Student: How does a binder grip a site where greasy side chains lie among lysines and arginines? The target is a DinB-like domain-containing protein from Paenibacillaceae, and the binder is a 64-residue minibinder.

Target: MDDFNKYLSTTRENLLNEISFLNDDEFNRTFETSMWSIAQVCHHLLKTENLFRKAILFGIKQKILSKTERQPIEIVLDKSVKYQAPQISEPDSGPFQVSQIIQLLSESRIKLMDVLVKIEDKSIVEEIAVNHPRFGNLPLDQWIELLYLHEQRHTEQIKDLKALL

Starting binder: SEEELRREAARIFMAFLIRHPERLGYTEEESELMSDEEFLEREFRRVLRLARRELRRGGFEFPL

The predicted pose of the binder on its target:
Amino acid sequence: MDDFNKYLSTTRENLLNEISFLNDDEFNRTFETSMWSIAQVCHHLLKTENLFRKAILFGIKQKILSKTERQPIEIVLDKSVKYQAPQISEPDSGPFQVSQIIQLLSESRIKLMDVLVKIEDKSIVEEIAVNHPRFGNLPLDQWIELLYLHEQRHTEQIKDLKALL
Amino acid sequence: SEEELRREAARIFMAFLIRHPERLGYTEEESELMSDEEFLEREFRRVLRLARRELRRGGFEFPL
Repeated sequence: MDDFNKYLSTTRENLLNEISFLNDDEFNRTFETSMWSIAQVCHHLLKTENLFRKAILFGIKQKILSKTERQPIEIVLDKSVKYQAPQISEPDSGPFQVSQIIQLLSESRIKLMDVLVKIEDKSIVEEIAVNHPRFGNLPLDQWIELLYLHEQRHTEQIKDLKALL
Repeated sequence: SEEELRREAARIFMAFLIRHPERLGYTEEESELMSDEEFLEREFRRVLRLARRELRRGGFEFPL
């Protein structure tokens, strides 16, 4: 659990460092109709964290034991592989304020940590799995890992968008 | 078995939650009025009942 907390904190700090000094015009700027703004990327991350919190809580409560086979979640870091965001995580169009999104991300992380503290035994995160639409039967430890890997991927996307400003 | 039914119902529940949340009775008003635990328990129980019904009819056709 301490390693998960470290990675979650590190990726969140990196995300916040990339957006904290943007003005709201830069934050909401769109470059193509098919591309998310930086604000929309952040909103997608917020919705994804909300979904992952529910999935982890569902796993803890239902305790559906499954095989502990790890899935190749590292492919989420490969920018050349496109995956369409599910509808529940599709961002709103905005506009958003930078301060608004930072506040919402903070509130979301508090709720996530409240769920993670309910994990009484570290071994259950390897023994309990919840089905993920992309990766199949995914152990709870990999749901946590995927959350910060996904945030890392989108932090790189934000850096790319900032270069277009 | 009941364990297998619960596993399949859990898979279906997650697919609906992610791809078709509107089919689970999820609304922003309801999410403001109830905890995540209450929502998950209620909606998974509903999915489990539907899965049992479809198994008794001799088939599984769950739209995704």

Tutor: It has to cover the nonpolar surface while accommodating the charges. Here, binder helices 1 and 3 flank target Phe58. All structures and binding effects are computed, judged from a modelled interface rather than measured.

Student: Is Ile12→Leu in the binder an upgrade?

Tutor: Yes, a predicted upgrade, so it becomes the parent. Neither side chain steadily touches the target. Elsewhere, binder Met14 gains target Trp143, while binder Glu37 loses its salt bridge to target Lys61. Leucine favors helices more than isoleucine does, which may help helix 1.

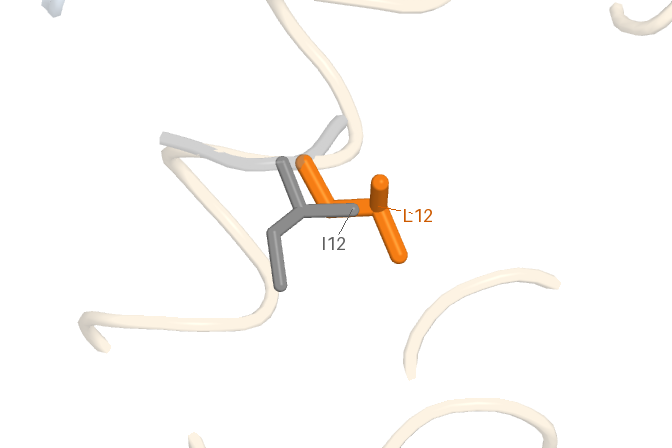
Ile12→Leu, with no target residue close enough to draw; close-ups show old side chains gray, new ones orange and target residues blue. These views use one predicted model apiece and draw its polar contacts as dashes; some don't hold up in repeat predictions, and the text doesn't count them.

Student: Do Arg11→Leu and Asp36→Gln strengthen the binder's hold?

Tutor: No, predicted binding gets much weaker, and the model cannot place the variant reliably. In the parent, Arg11 rests against target Asn131, and Asp36 forms salt bridges with target Arg53 and Lys54. Losing that negative charge is a plausible cause, but the changes aren't separated.

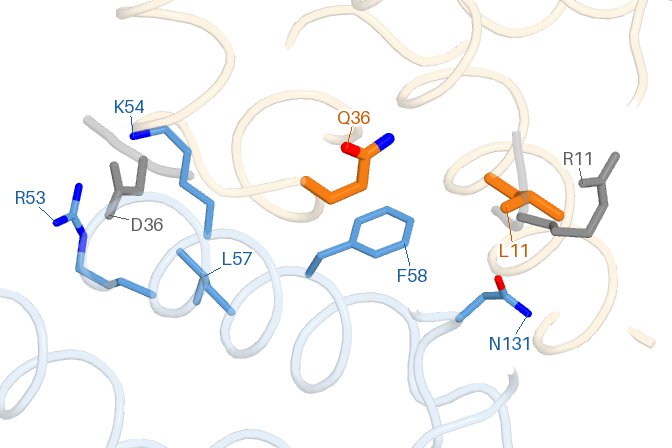
Arg11→Leu and Asp36→Gln, laid onto the parent's pose, near target Arg53, Lys54 and Asn131.

Student: Is binding impaired by Glu37→Ile?

Tutor: Yes, severely in the prediction, with no trustworthy pose. Glu37 in helix 3 lies against target Leu57 and Lys61 and pairs with target Lys118. Isoleucine cannot form that salt bridge, which probably matters beside these lysines.

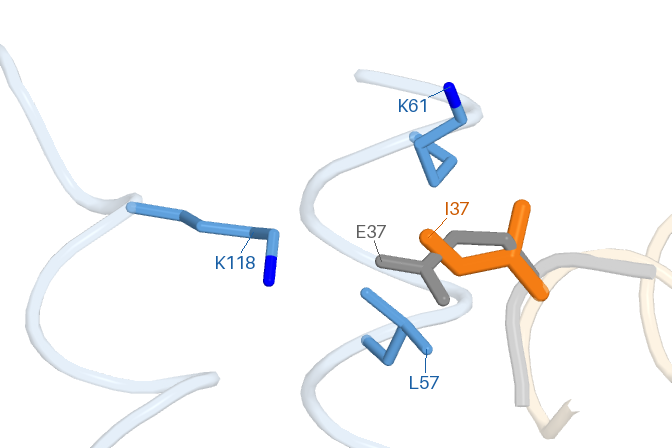
Glu37→Ile near target Leu57, Lys61 and Lys118.

Student: Does Phe39→Glu compromise recognition of the target?

Tutor: Yes, predicted recognition suffers badly, and placement becomes uncertain. Phe39 lies against target Lys54. An acid might seem a natural partner, but lysine also has a long hydrocarbon stem. The ring may be needed to cover it, or to support the binder's own fold.

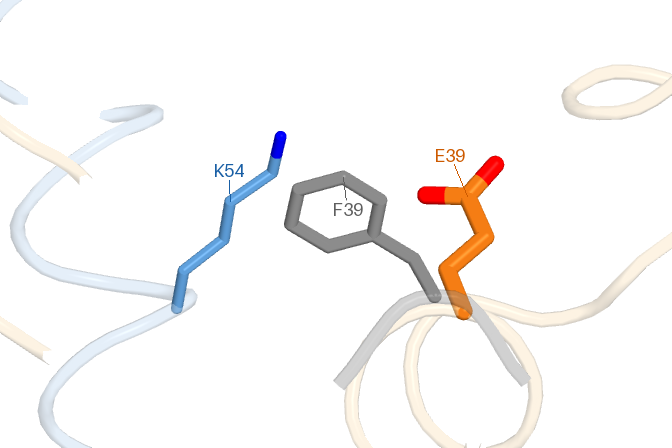
Phe39→Glu beside target Lys54.

Student: Are Glu37→Lys and Phe44→Met an upgrade?

Tutor: No, a large predicted downgrade, without a dependable pose. Lysine replaces the partner of target Lys118 with a like charge, and methionine removes a ring that meets target Phe58 and Gln62. Either could hurt.

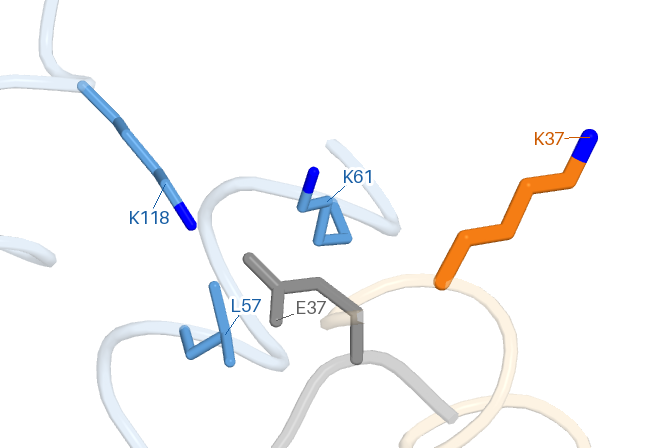
Glu37→Lys near target Leu57, Lys61 and Lys118.

Student: Does Leu64→Val strengthen the hold?

Tutor: Yes, predicted binding strengthens, and this becomes the parent. The binder's terminal residue has no lasting target contact either way, and binder Pro21 loses its contact with target Ile88. The contacts don't explain the gain.

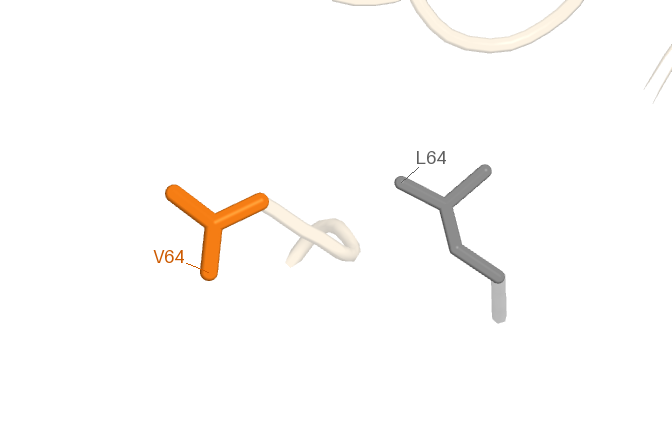
Leu64→Val, with the old binder laid onto the new pose and no target residue close enough to draw.

Student: Is binding impaired by Phe13→Leu?

Tutor: Yes, the model predicts heavy impairment and settles on no clear pose. Phe13 in helix 1 meets target Phe58. Leucine is smaller and not aromatic, so in this parent it may leave that patch underfilled.

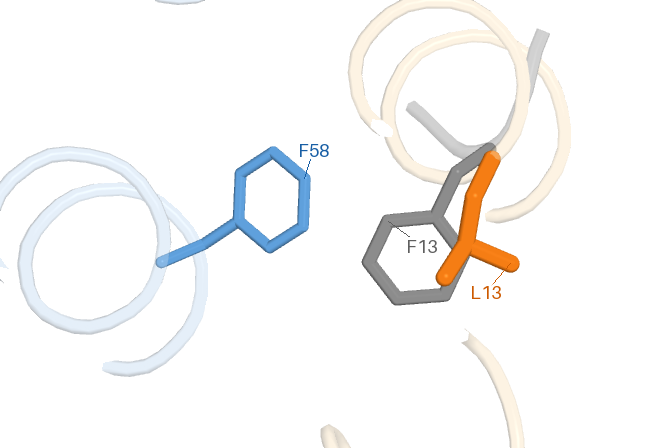
Phe13→Leu beside target Phe58.

Student: Does Phe13→Leu together with Met14→Phe and Ile18→Phe compromise recognition?

Tutor: Yes, predicted recognition falls below the parent's, though less than with Leu13 alone. Leu13 still reaches target Phe58, Phe14 adds target Lys54, and Phe18 adds target Phe52 and Ile88. The rings may partly compensate for the smaller Leu13. However, binder Arg6 loses its hydrogen bond to target Gln62, and binder Glu28 approaches the like-charged target Asp92.

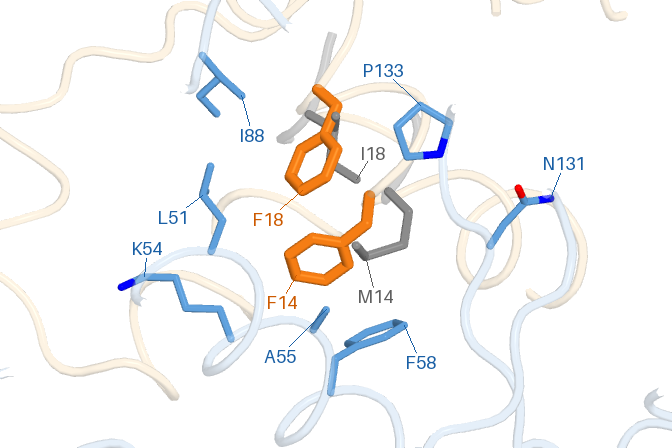
Met14→Phe and Ile18→Phe among target Leu51, Lys54, Ala55, Phe58, Ile88 and Pro133.

Student: Is Phe13→Leu with Leu33→Arg and Val47→Phe an upgrade?

Tutor: No, a steep predicted downgrade, with placement unresolved. Binder positions 33 and 47 have no regular target contact in the parent. Leu13 alone does similar damage, so this says little about them.

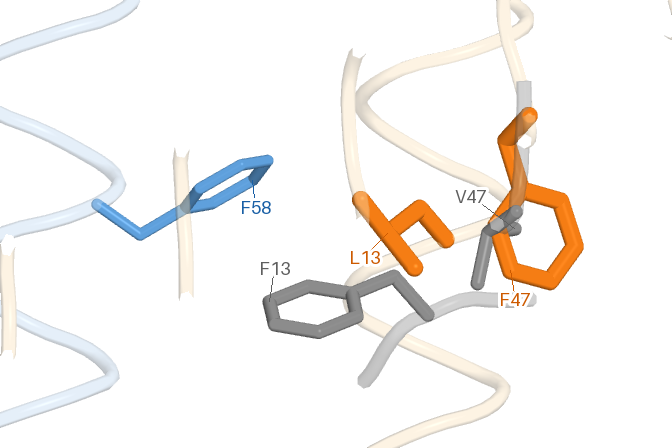
Phe13→Leu and Val47→Phe, with target Phe58.

Student: Do Arg6→Tyr, Ala10→Ser, Leu17→Phe and Leu40→Val strengthen the hold?

Tutor: No, binding is predicted to weaken sharply, and no reliable pose emerges. In the parent, Arg6 hydrogen-bonds to target Gln62, Leu17 meets target Leu51 and Ile88, and Ala10 and Leu40 both touch target Phe58. A polar serine and a shorter valine could loosen that cluster, but no single change can be blamed.

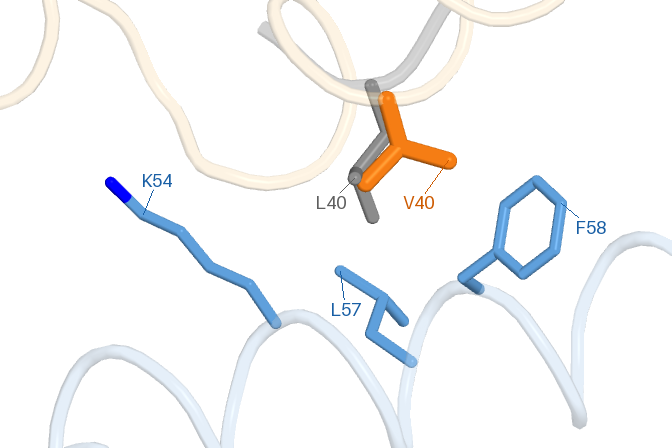
Leu40→Val near target Lys54, Leu57 and Phe58.

Student: Is binding impaired by Pro21→Gln, Glu28→Arg and Phe44→Tyr?

Tutor: Yes, greatly, the model predicts, and the pose is uncertain. Pro21 touches target Gln87, Glu28 grazes target Lys47, and Phe44 meets target Phe58 and Gln62. A looser loop, charge repulsion or an awkward hydroxyl could each contribute.

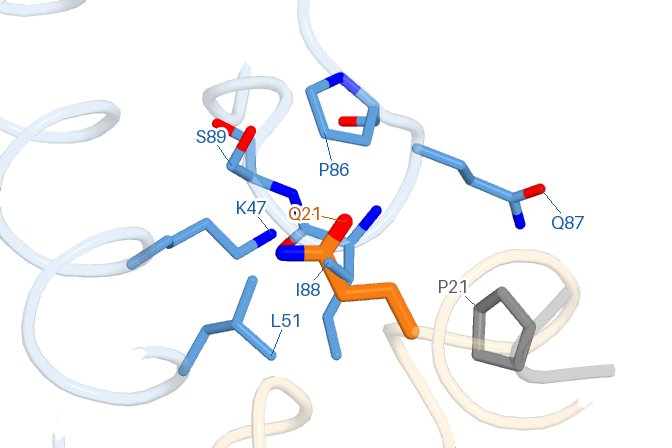
Pro21→Gln, laid onto the parent's pose, near target Pro86, Gln87 and Ile88.

Student: Does Ile18→Phe alone compromise recognition?

Tutor: No, predicted recognition is essentially unaffected, and the parent stays. The ring keeps isoleucine's contacts with target Leu51, Pro86 and Pro133 and adds His132 and Trp143, while binder Asp36 loses target Leu57. There seems to be room for a ring, but extra contacts don't guarantee a gain.

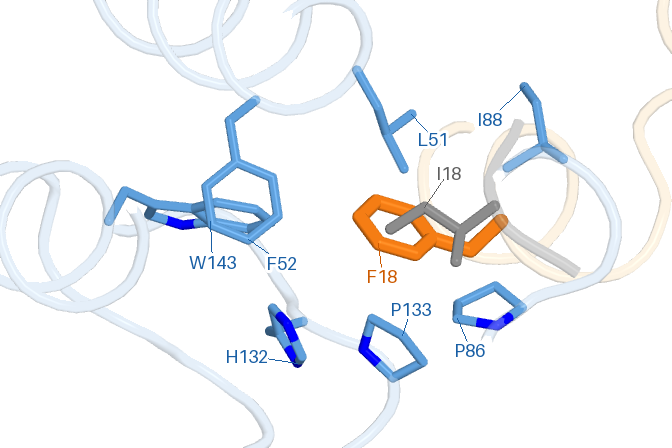
Ile18→Phe among target Leu51, Pro86, His132, Pro133 and Trp143.

Student: Are Met14→Phe, Ala15→Thr, Ile18→Phe and Val47→Phe an upgrade?

Tutor: Yes, a predicted upgrade, and all four carry forward. Phe14 keeps target Ala55, Phe58 and Val130 and adds Lys54, while Phe18 extends to target Phe52 and Ile88. Unlike the old alanine, Thr15 hydrogen-bonds to target Asn131 and touches Pro133. Binder Arg11 also gains a backbone hydrogen bond to Asn131, while Phe47 makes no steady target contact. Fuller packing and polar anchoring may cooperate, but the credit belongs to the set.

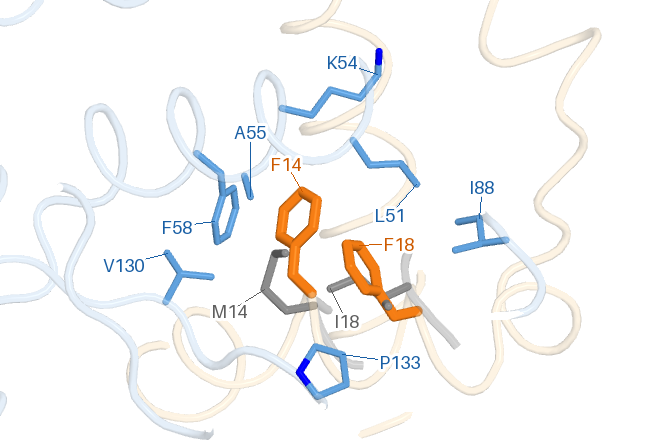
Met14→Phe and Ile18→Phe among target Leu51, Lys54, Ala55, Phe58, Ile88, Val130 and Pro133.

Student: Do Ala51→Val and Leu55→Glu strengthen the hold?

Tutor: Yes, the predicted hold strengthens, giving a new parent. Neither helix 3 position consistently touches the target, before or after. An effect on the binder's fold is possible, but the contacts offer no explanation.

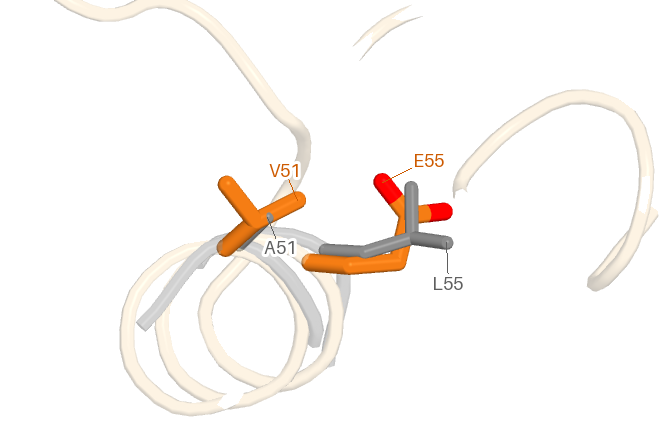
Ala51→Val and Leu55→Glu, with no target residue close enough to draw.

Student: Is binding impaired by Phe13→Tyr, Phe18→Gly, Arg19→Val and Glu37→Val?

Tutor: Yes, predicted binding drops steeply, with no credible pose. Glycine removes the ring nestled between target Leu51 and Pro133, and tyrosine brings a hydroxyl toward target Phe58. The valines forfeit Arg19's hydrogen bond to the backbone of target Pro133 and Glu37's salt bridge to target Lys118. Any of these might be costly.

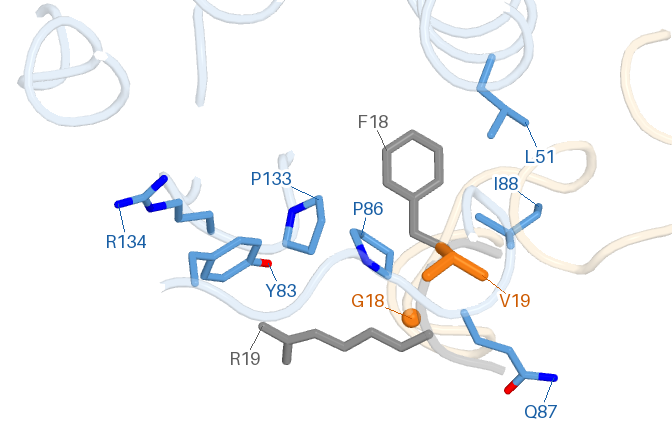
Phe18→Gly and Arg19→Val, laid onto the parent's pose, near target Leu51, Pro86, Ile88 and Pro133.

Student: Do Arg11→Asn, Phe14→Tyr and Glu37→Tyr compromise recognition?

Tutor: Yes, predicted recognition is badly compromised, and the model is unsure where the binder sits. Arg11 hydrogen-bonds to target Asn131, and Phe14 occupies a largely nonpolar spot by target Ala55 and Val130 that may not suit a hydroxyl. Glu37 again loses its charge, a recurring suspect, though not isolated here.

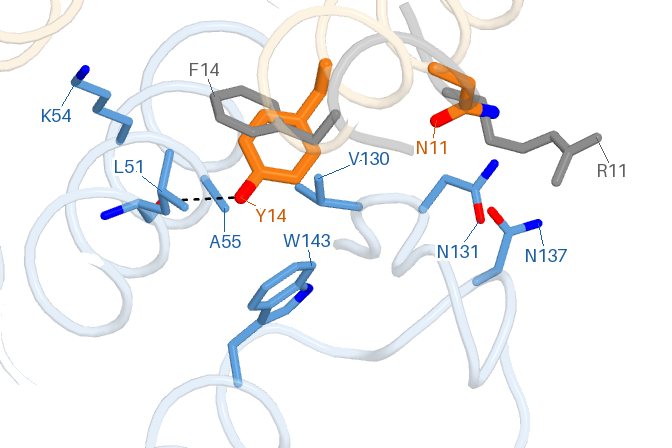
Arg11→Asn and Phe14→Tyr near target Lys54, Ala55, Val130 and Asn131.

Student: Are Phe13→Leu, Thr15→Ala and Pro63→Asp an upgrade?

Tutor: Yes, a predicted upgrade, and all three are kept. Leu13 maintains the contact with target Phe58. Ala15 lacks threonine's hydroxyl but makes a backbone hydrogen bond to target Asn131 and still touches Pro133. Binder Arg11 gains target Ile64, Phe14 loses target Val130, and Asp63 stays clear of the interface. Leucine is evidently tolerated at 13 in this setting. The rings at 14 and 18 may help, though they weren't enough in the earlier variant carrying all three.

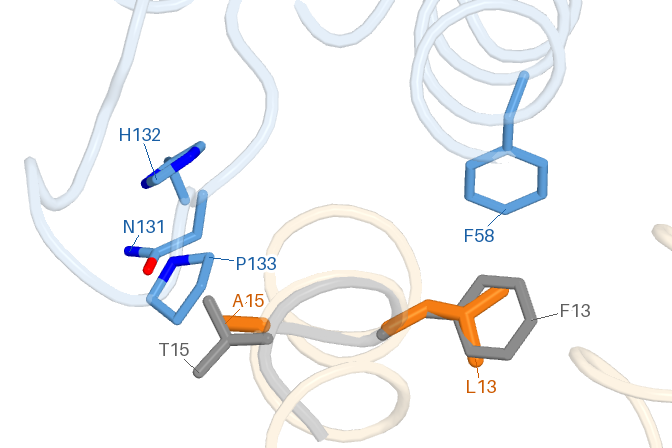
Phe13→Leu and Thr15→Ala near target Phe58, Asn131, His132 and Pro133.

Student: Which design is best overall?

Tutor: That last variant, predicted to bind far better than the start, with a confidently modelled interface.

Final binder: SEEELRREAARLLFAFLFRHPERLGYTEEESELMSDEEFLEREFRRFLRLVRREERRGGFEFDV

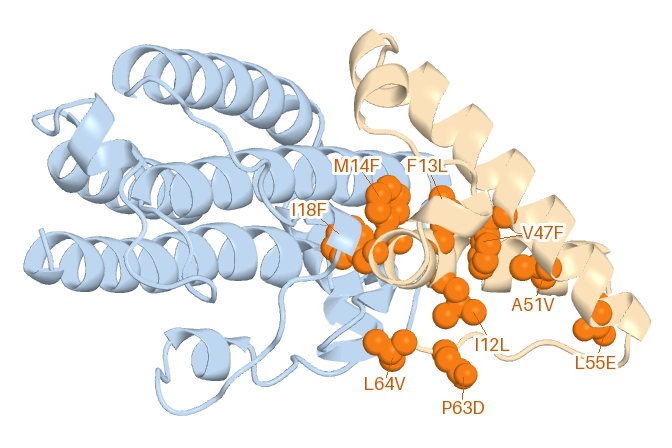
The final complex, with the target pale blue, the binder pale orange and side chains that differ from the start as orange spheres.

Student: So what does this target want from a binder?

Tutor: The predictions favor a nonpolar center with acidic partners at its rim. Binder Ala10, Leu13, Phe14, Leu40 and Phe44 surround target Phe58, and Phe18 fills the space between target Leu51, Ile88 and Pro133. The rings at 14 and 18 help as part of a combination, and leucine suits 13 only in the right surroundings.

Binder positions 11 and 15 hold target Asn131 through backbone hydrogen bonds, so alanine suffices at 15, while Arg19 bonds to the backbone of target Pro133. On helix 3, the predictions favor Asp36 facing target Arg53 and Lys54, Glu37 facing target Lys118, and Phe39 against Lys54.

Avoid removing the charge at 37 or putting an acid at 39, each very costly by itself in the predictions. Polar groups or lost bulk in the center also look risky, though that evidence comes mostly from combined changes. Positions outside the interface deserve attention too, since several predicted gains arise there.